Researcher: The target is a secreted protein from Salinispora, or possibly one domain of it: MLLAATSVFAVALGFPGAAQADVVAQQNPDDVSIQSQDVWTEYWEGANLIGIGKFNADPVDAIPGDSIQACDYYPDGWRVEVRMDINPTGTWETDRVATTHGHKSPYCSPWEGGNLAEETPVLVKVCKVLDDSEEHCEDPVPGWA

The starting binder is an antibody Fv: VH: QVQLQESGAEVMKPGASVKISCKATGYSITDYAMEWVKQRPGHGLEWIGEIKPSNGKTYYNEKFKGKATFTADTSSNTAYMQLSSLTSEDSAVYYCARRDGGMDYWGQGTTLTVSS VL: DIELTQSPATLSVTPGDSVSLSCRASQSIGNVLHWYQQKSHESPRLLIKYATYRESGIPSRFSGSGSGTDFTLSINSVETEDFGMYFCQQDSTKPLTFGGGTKLEIK

Backbone model:
Amino acid sequence: MLLAATSVFAVALGFPGAAQADVVAQQNPDDVSIQSQDVWTEYWEGANLIGIGKFNADPVDAIPGDSIQACDYYPDGWRVEVRMDINPTGTWETDRVATTHGHKSPYCSPWEGGNLAEETPVLVKVCKVLDDSEEHCEDPVPGWA
Amino acid sequence: QVQLQESGAEVMKPGASVKISCKATGYSITDYAMEWVKQRPGHGLEWIGEIKPSNGKTYYNEKFKGKATFTADTSSNTAYMQLSSLTSEDSAVYYCARRDGGMDYWGQGTTLTVSS
Amino acid sequence: DIELTQSPATLSVTPGDSVSLSCRASQSIGNVLHWYQQKSHESPRLLIKYATYRESGIPSRFSGSGSGTDFTLSINSVETEDFGMYFCQQDSTKPLTFGGGTKLEIK
């Protein structure tokens, strides 16, 4: 009865994370410093945008740096959850979460912050979640603090 | 730096097919969806559809189903759009664009002219 | 399909003027609206995403506002390089759709 969470995590482990990590803006010290990289990842079902996940690397206006936010756009009883793996090692570890839990769409969560060292790699994924029983996630997207 | 380089302009006869390429540099196409957009004078910008190169999933605007076909070659970091059964209505500039919360990088555009 | 109506169709201004461009959606799209600039013989360039988020490298004189059905792109103190076409685009529901555009031209 609690197998739904296990299957979602197995899907996350099946993505080509090593290839994504290899193409994330890694530069040797002879060229230029590694630049920060925001993430905007989207969960779609058919024609409808269900929700988005955001990672904001550097402060922009009133938006804090090194922060994630979840936005829910579709009134289907599911909430949107954004998960971040900081310094990913190839096995997913959720280090930070932003959630729309307890709110009806449309709704964007507060920004969930925390200082990260410059050039810290992250993986960010957006999931839709129905209570504690079922979740479906998009493949993670790489970013850099 | 991210760049999308499209194939060159095409002049085609009605009934033919054409395949437009969109080569990405500066990132891996497996990390982002690729959008295709048509632009004609007097008709503005029209979204044709998208492909997720990581898994080959596609979504087509109903207006372009049967007209456009998207593919991607991850080993060459290149996305493709084939247009079939060309008519004069297909004369336009065609763009590929990367999706990252909006279409953040665009190809230079491919001009297609279909004349009888 | 969600229709986006941009107004005015043409806006003639002098450099240094401040302007506002309107985009109105046929149904609520939350904040899922993006703004693009397209200069003559160039590809579109993303300016603002999700109504208010200014894309990296875009000058701070550009700002976006609005939600639901009514959206505005503001340009504070127009510069000569700003002349061209401006399009809004929605990502709430497929097919993705664009507004008809506003031409910003020198008076």

Where do they meet?

Modeller: Every structure and binding effect here is computed; none comes from measurement. HC and LC mean the binder's heavy and light chains, each numbered sequentially.

The site is a set of target strands and their neighboring loops. The LC lies against target Trp40, Trp44, Ala47, Leu49, Ile52, Ile63 and Tyr73. HC Arg99, HC Lys52 and LC Arg54 form salt bridges with target Glu42, Glu138 and Asp61, respectively. This Fv is our initial working design.

Researcher: The first step puts arginine in place of HC Tyr59 in CDR-H2 and valine in place of LC Thr93 in CDR-L3. Both original residues rest on target Ala47, the tyrosine also on Gly46. Is the pair predicted to strengthen or weaken binding?

Modeller: Predicted to weaken it, so neither is kept. Both new residues still touch Ala47, and the arginine hydrogen bonds to the Gly46 backbone. The pose shifts, and HC Arg99 gains packing against target Glu42. A flat ring may suit that small-residue loop better, but the two mutations cannot be judged separately.

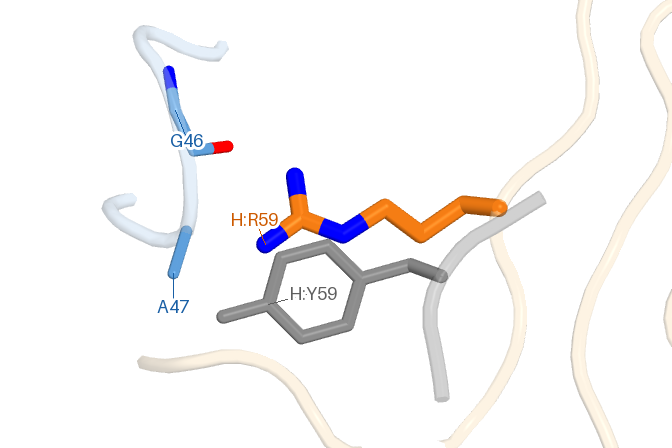
Arginine in place of HC Tyr59 beside target Gly46 and Ala47, with the old side chain gray, the new one orange and target residues blue. Throughout, dashed lines are the polar contacts of just the one model drawn; the text counts only contacts that most of the models share.

Researcher: LC Tyr53, in CDR-L2, lies against target Trp40 and Ile63. How would you describe the impact of leucine there?

Modeller: Negative, most likely. In a shifted pose, leucine keeps Trp40 but loses Ile63. It is hydrophobic, but probably too short to span both.

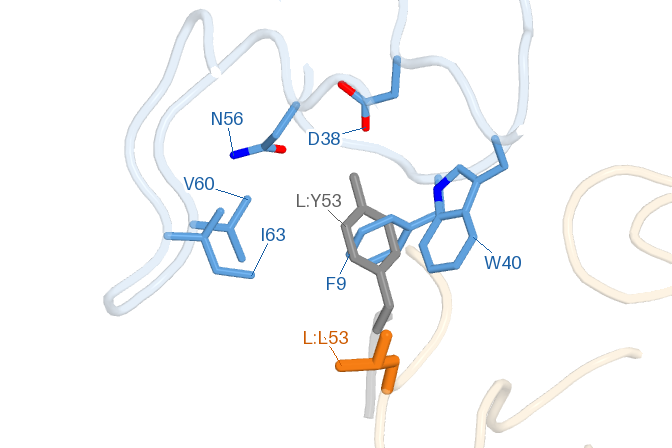
Leucine in place of LC Tyr53, with target residues including Trp40 and Ile63.

Researcher: LC Lys94, in CDR-L3, packs against target Trp44 and Ala47, with a backbone-to-backbone hydrogen bond to Ala47. Is leucine in its place a downgrade from the working design?

Modeller: Yes, a large predicted downgrade. No reliable pose emerges, so there are no contacts to explain it. Lysine's slender chain can lie along a tryptophan ring, and a branched one may fit less comfortably.

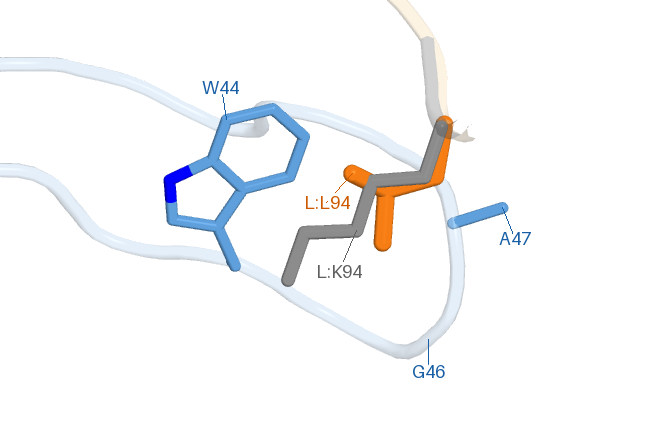
Leucine in place of LC Lys94, laid onto the earlier pose beside target Trp44, Gly46 and Ala47.

Researcher: Does glutamine in place of LC Tyr53, the ring on target Trp40 and Ile63, strengthen or weaken predicted binding?

Modeller: It is predicted to weaken it greatly, leaving the binder's placement uncertain. A flexible polar amide is presumably a poor substitute for a broad ring on these hydrophobic residues.

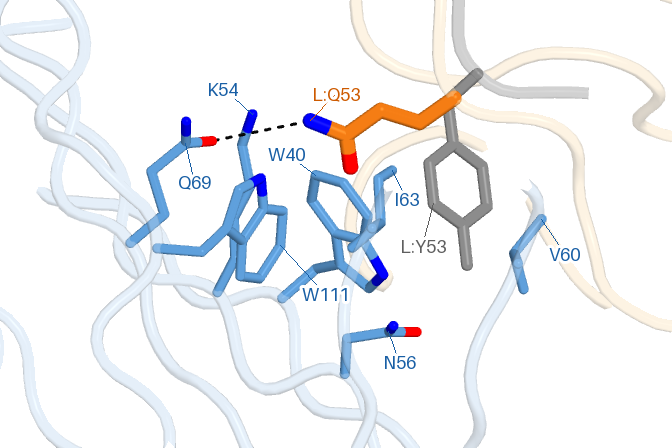
Glutamine in place of LC Tyr53, with target residues including Trp40, Lys54 and Ile63.

Researcher: And what is the impact of phenylalanine in place of that same LC Tyr53?

Modeller: Negligible, most likely. Phenylalanine touches both target Trp40 and Ile63, which suggests that the ring matters here and the hydroxyl is dispensable in this pose. Tyrosine stays, and the working design is still the starting one.

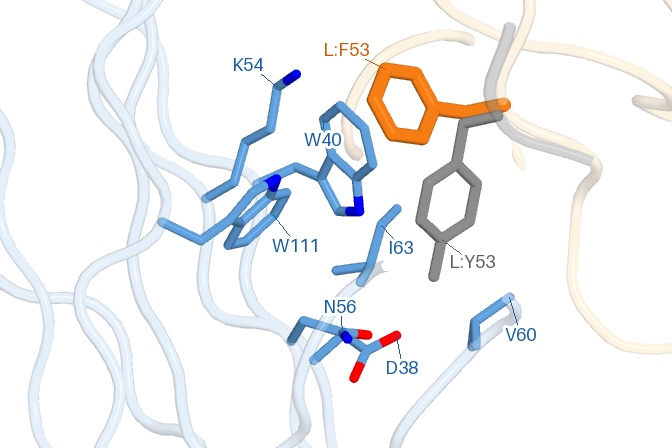
Phenylalanine in place of LC Tyr53, with target residues including Trp40 and Ile63.

Researcher: LC Asp91, in CDR-L3, sits close to target Glu42, another negative charge. Should glycine in its place be considered a downgrade?

Modeller: No, a predicted upgrade, and it enters the working design. The pose shifts, and glycine only grazes target Trp44 and Leu49. With so little new contact, the gain probably comes from removing repulsion near Glu42, though extra room or backbone flexibility could contribute.

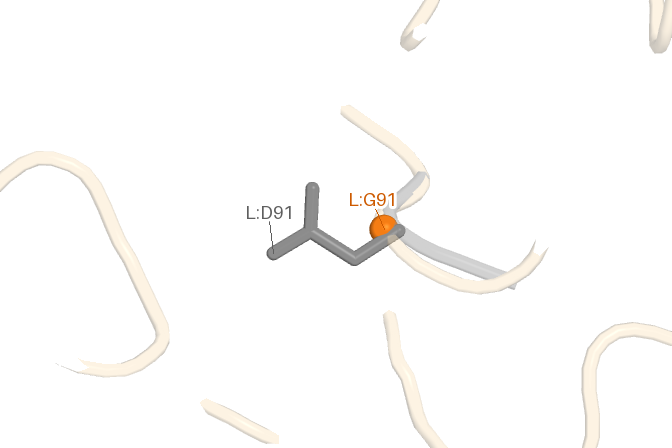
Glycine in place of LC Asp91, with the old binder laid onto the new pose and no target residue near enough to draw.

Researcher: HC Tyr105, in CDR-H3, has no consistent contact with the target. Is leucine in its place predicted to strengthen or weaken binding?

Modeller: Neither; predicted binding stays about the same. The modelled pose is different, but leucine finds no lasting contact either, so the contacts offer no reason to prefer one. Tyrosine remains.

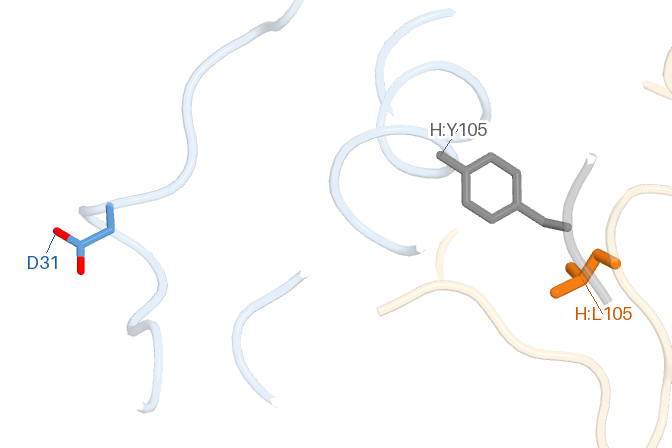
Leucine in place of HC Tyr105, with target Asp31.

Researcher: In the current working design, LC Tyr53 lies against target Trp40, Ile63 and Trp111 and hydrogen bonds to Lys54. How would you describe the impact of glutamate there?

Modeller: Negative, most likely. The pose shifts, and glutamate forms a salt bridge with Lys54 and keeps Trp40, but loses Ile63 and Trp111. The charge pair apparently cannot repay the lost packing. As with leucine and glutamine, giving up the ring seems costly.

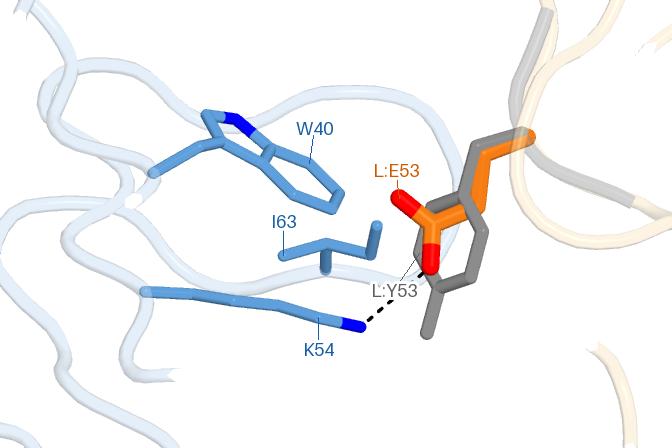
Glutamate in place of LC Tyr53, with the old binder laid onto the new pose, beside target Trp40, Lys54 and Ile63.

Researcher: This step puts arginine in place of LC Ser56, a CDR-L2 residue without stable target contact, and isoleucine in place of LC Lys94, which touches target Trp44 and Ala47. Is that a downgrade?

Modeller: Yes, a predicted downgrade, and both are dropped. Arginine forms a salt bridge with target Asp38, and isoleucine preserves the lysine's packing and backbone bond. But the pose shifts, HC Tyr59 loses target Ala47, and LC Tyr53 loses its hydrogen bond to target Lys54. Those distant losses may outweigh the new bridge, though neither mutation can be blamed alone.

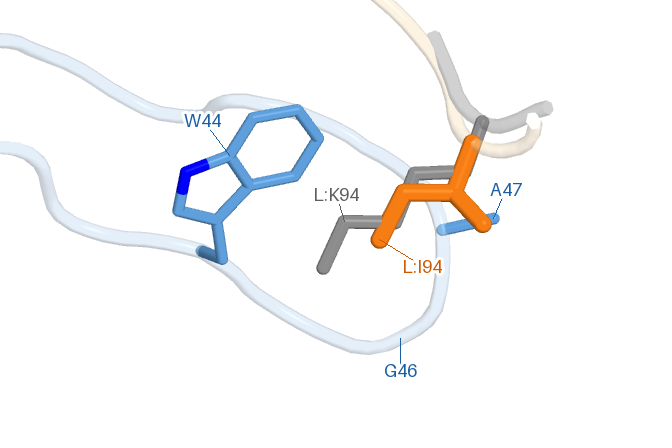
Isoleucine in place of LC Lys94, beside target Trp44, Gly46 and Ala47.

Researcher: LC Tyr50, in CDR-L2, packs against target Trp40 and Ile52 and hydrogen bonds to Glu42. Does histidine in its place strengthen or weaken predicted binding?

Modeller: It is predicted to strengthen it, and joins LC Gly91 in the working design. Histidine keeps the packing but hydrogen bonds to target Tyr73 instead. As the pose shifts, LC Tyr53 trades its bond to target Lys54 for bonds to Asp38 and Asn56, and also reaches Val60. The smaller ring may let the whole loop settle more snugly.

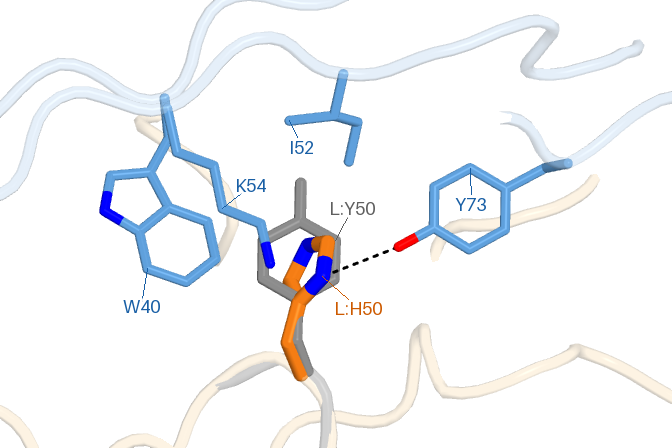
Histidine in place of LC Tyr50, with the old binder laid onto the new pose, beside target Trp40, Ile52, Lys54 and Tyr73.

Researcher: HC Gly101, in CDR-H3, just brushes target Trp40 and Glu42. What is the impact of tyrosine in its place?

Modeller: Strongly negative, most likely, with no dependable pose. There may be no room for a ring against the target strand, or the loop may need a backbone shape that glycine adopts easily.

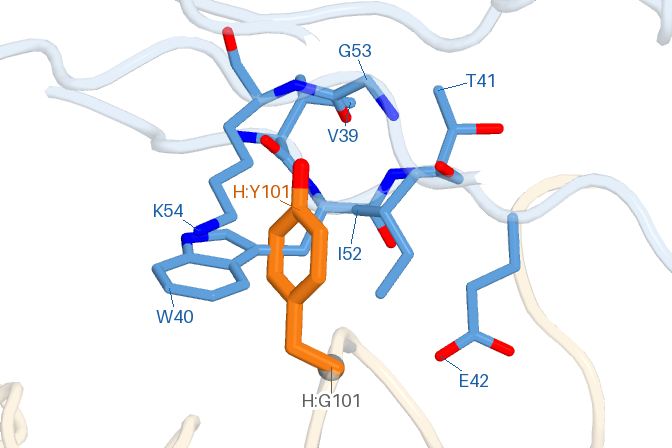
Tyrosine in place of HC Gly101, laid onto the earlier pose, with target residues including Trp40, Glu42 and Ile52.

Researcher: LC Asn31, in CDR-L1, packs against and hydrogen bonds to target Tyr73, while LC Lys94 still meets target Trp44 and Ala47. Is lysine in place of Asn31, with asparagine in place of Lys94, a downgrade?

Modeller: Yes, a large predicted downgrade, without a trustworthy pose. Lysine may be too long to reproduce the bond to Tyr73, and asparagine too short to cover Trp44. Either or both could be responsible.

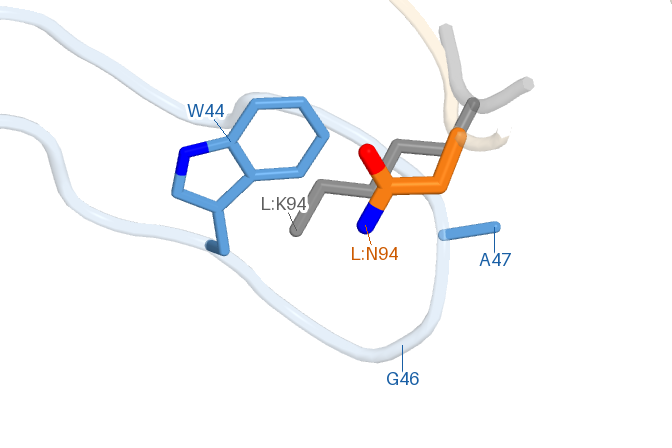
Asparagine in place of LC Lys94, beside target Trp44, Gly46 and Ala47.

Researcher: Now take serine in place of LC Gly30 in CDR-L1 and leucine in place of LC Ser92 in CDR-L3. The glycine has no regular target contact, and Ser92 bonds backbone to backbone with target Leu49. Is the pair predicted to strengthen or weaken binding?

Modeller: Predicted to strengthen it, so both enter the working design. LC Ser30 rests on target Tyr73 and Pro106. LC Leu92 retains the backbone bond and adds packing against target Leu49 and Tyr73. LC His50 also gains packing on target Tyr73, as does LC Tyr53 on target Asn56. Fuller coverage of Tyr73 is a plausible reason, but the credit belongs to the pair.

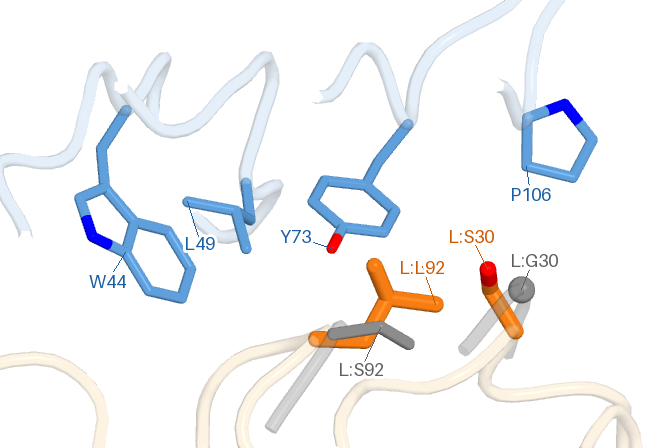
Leucine in place of LC Ser92 and serine in place of LC Gly30, beside target Trp44, Leu49, Tyr73 and Pro106.

Researcher: How would you describe the impact of aspartate in place of that LC Leu92, which touches target Leu49 and Tyr73?

Modeller: Negligible, most likely, and leucine stays. Aspartate keeps the backbone bond to Leu49 but loses the packing, and LC Ser30 loses target Pro106. Since this costs so little in the prediction, leucine's packing seems inessential.

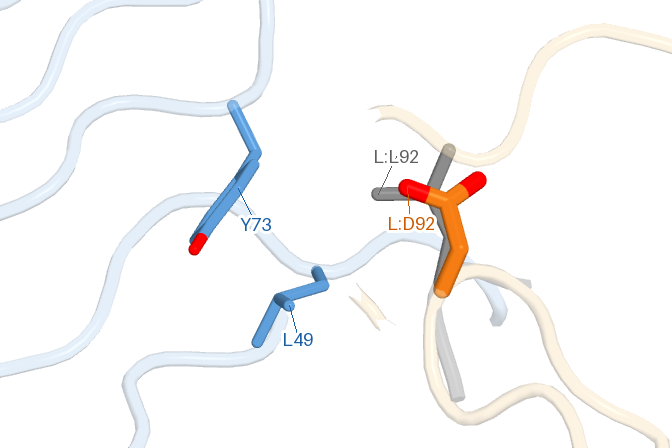
Aspartate in place of LC Leu92, beside target Leu49 and Tyr73.

Researcher: Which design is best overall?

Modeller: The one carrying LC Ser30, His50, Gly91 and Leu92, with the HC unchanged. Its interface is confidently modelled, and its predicted binding is far better than at the start: VH: QVQLQESGAEVMKPGASVKISCKATGYSITDYAMEWVKQRPGHGLEWIGEIKPSNGKTYYNEKFKGKATFTADTSSNTAYMQLSSLTSEDSAVYYCARRDGGMDYWGQGTTLTVSS VL: DIELTQSPATLSVTPGDSVSLSCRASQSISNVLHWYQQKSHESPRLLIKHATYRESGIPSRFSGSGSGTDFTLSINSVETEDFGMYFCQQGLTKPLTFGGGTKLEIK

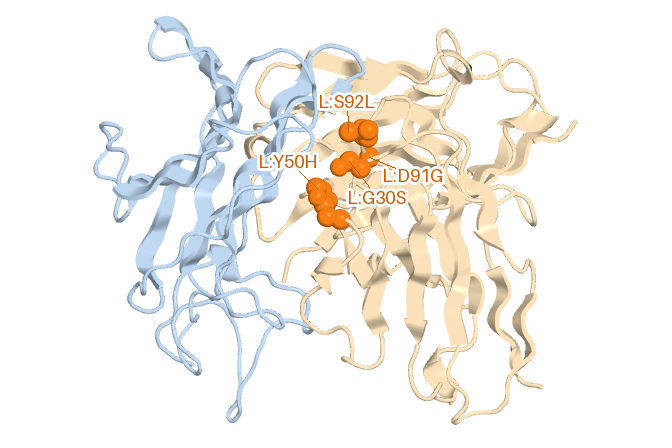
The whole final complex, with the target pale blue, the binder pale orange and side chains that differ from the start as orange spheres.

Researcher: What does this target want from a binder?

Modeller: The predictions favor aromatic rings against target Trp40: tyrosine or, in the starting pose, phenylalanine at LC 53 to reach target Ile63, and the compact histidine at LC 50. They favor surrounding target Tyr73 with LC Ser30, Asn31, Val32 and His50. CDR-L3 holds the backbones of target Leu49 and Ala47, with latitude in the side chain at LC 92 and lysine preferred at LC 94, along target Trp44.

The favored design also keeps HC Arg99, HC Lys52 and LC Arg54 paired with target Glu42, Glu138 and Asp61, and has glycine at LC 91 and HC 101. The predictions argue against an acid facing target Glu42, a bulky ring at HC 101, and trading broad aromatic packing for a salt bridge.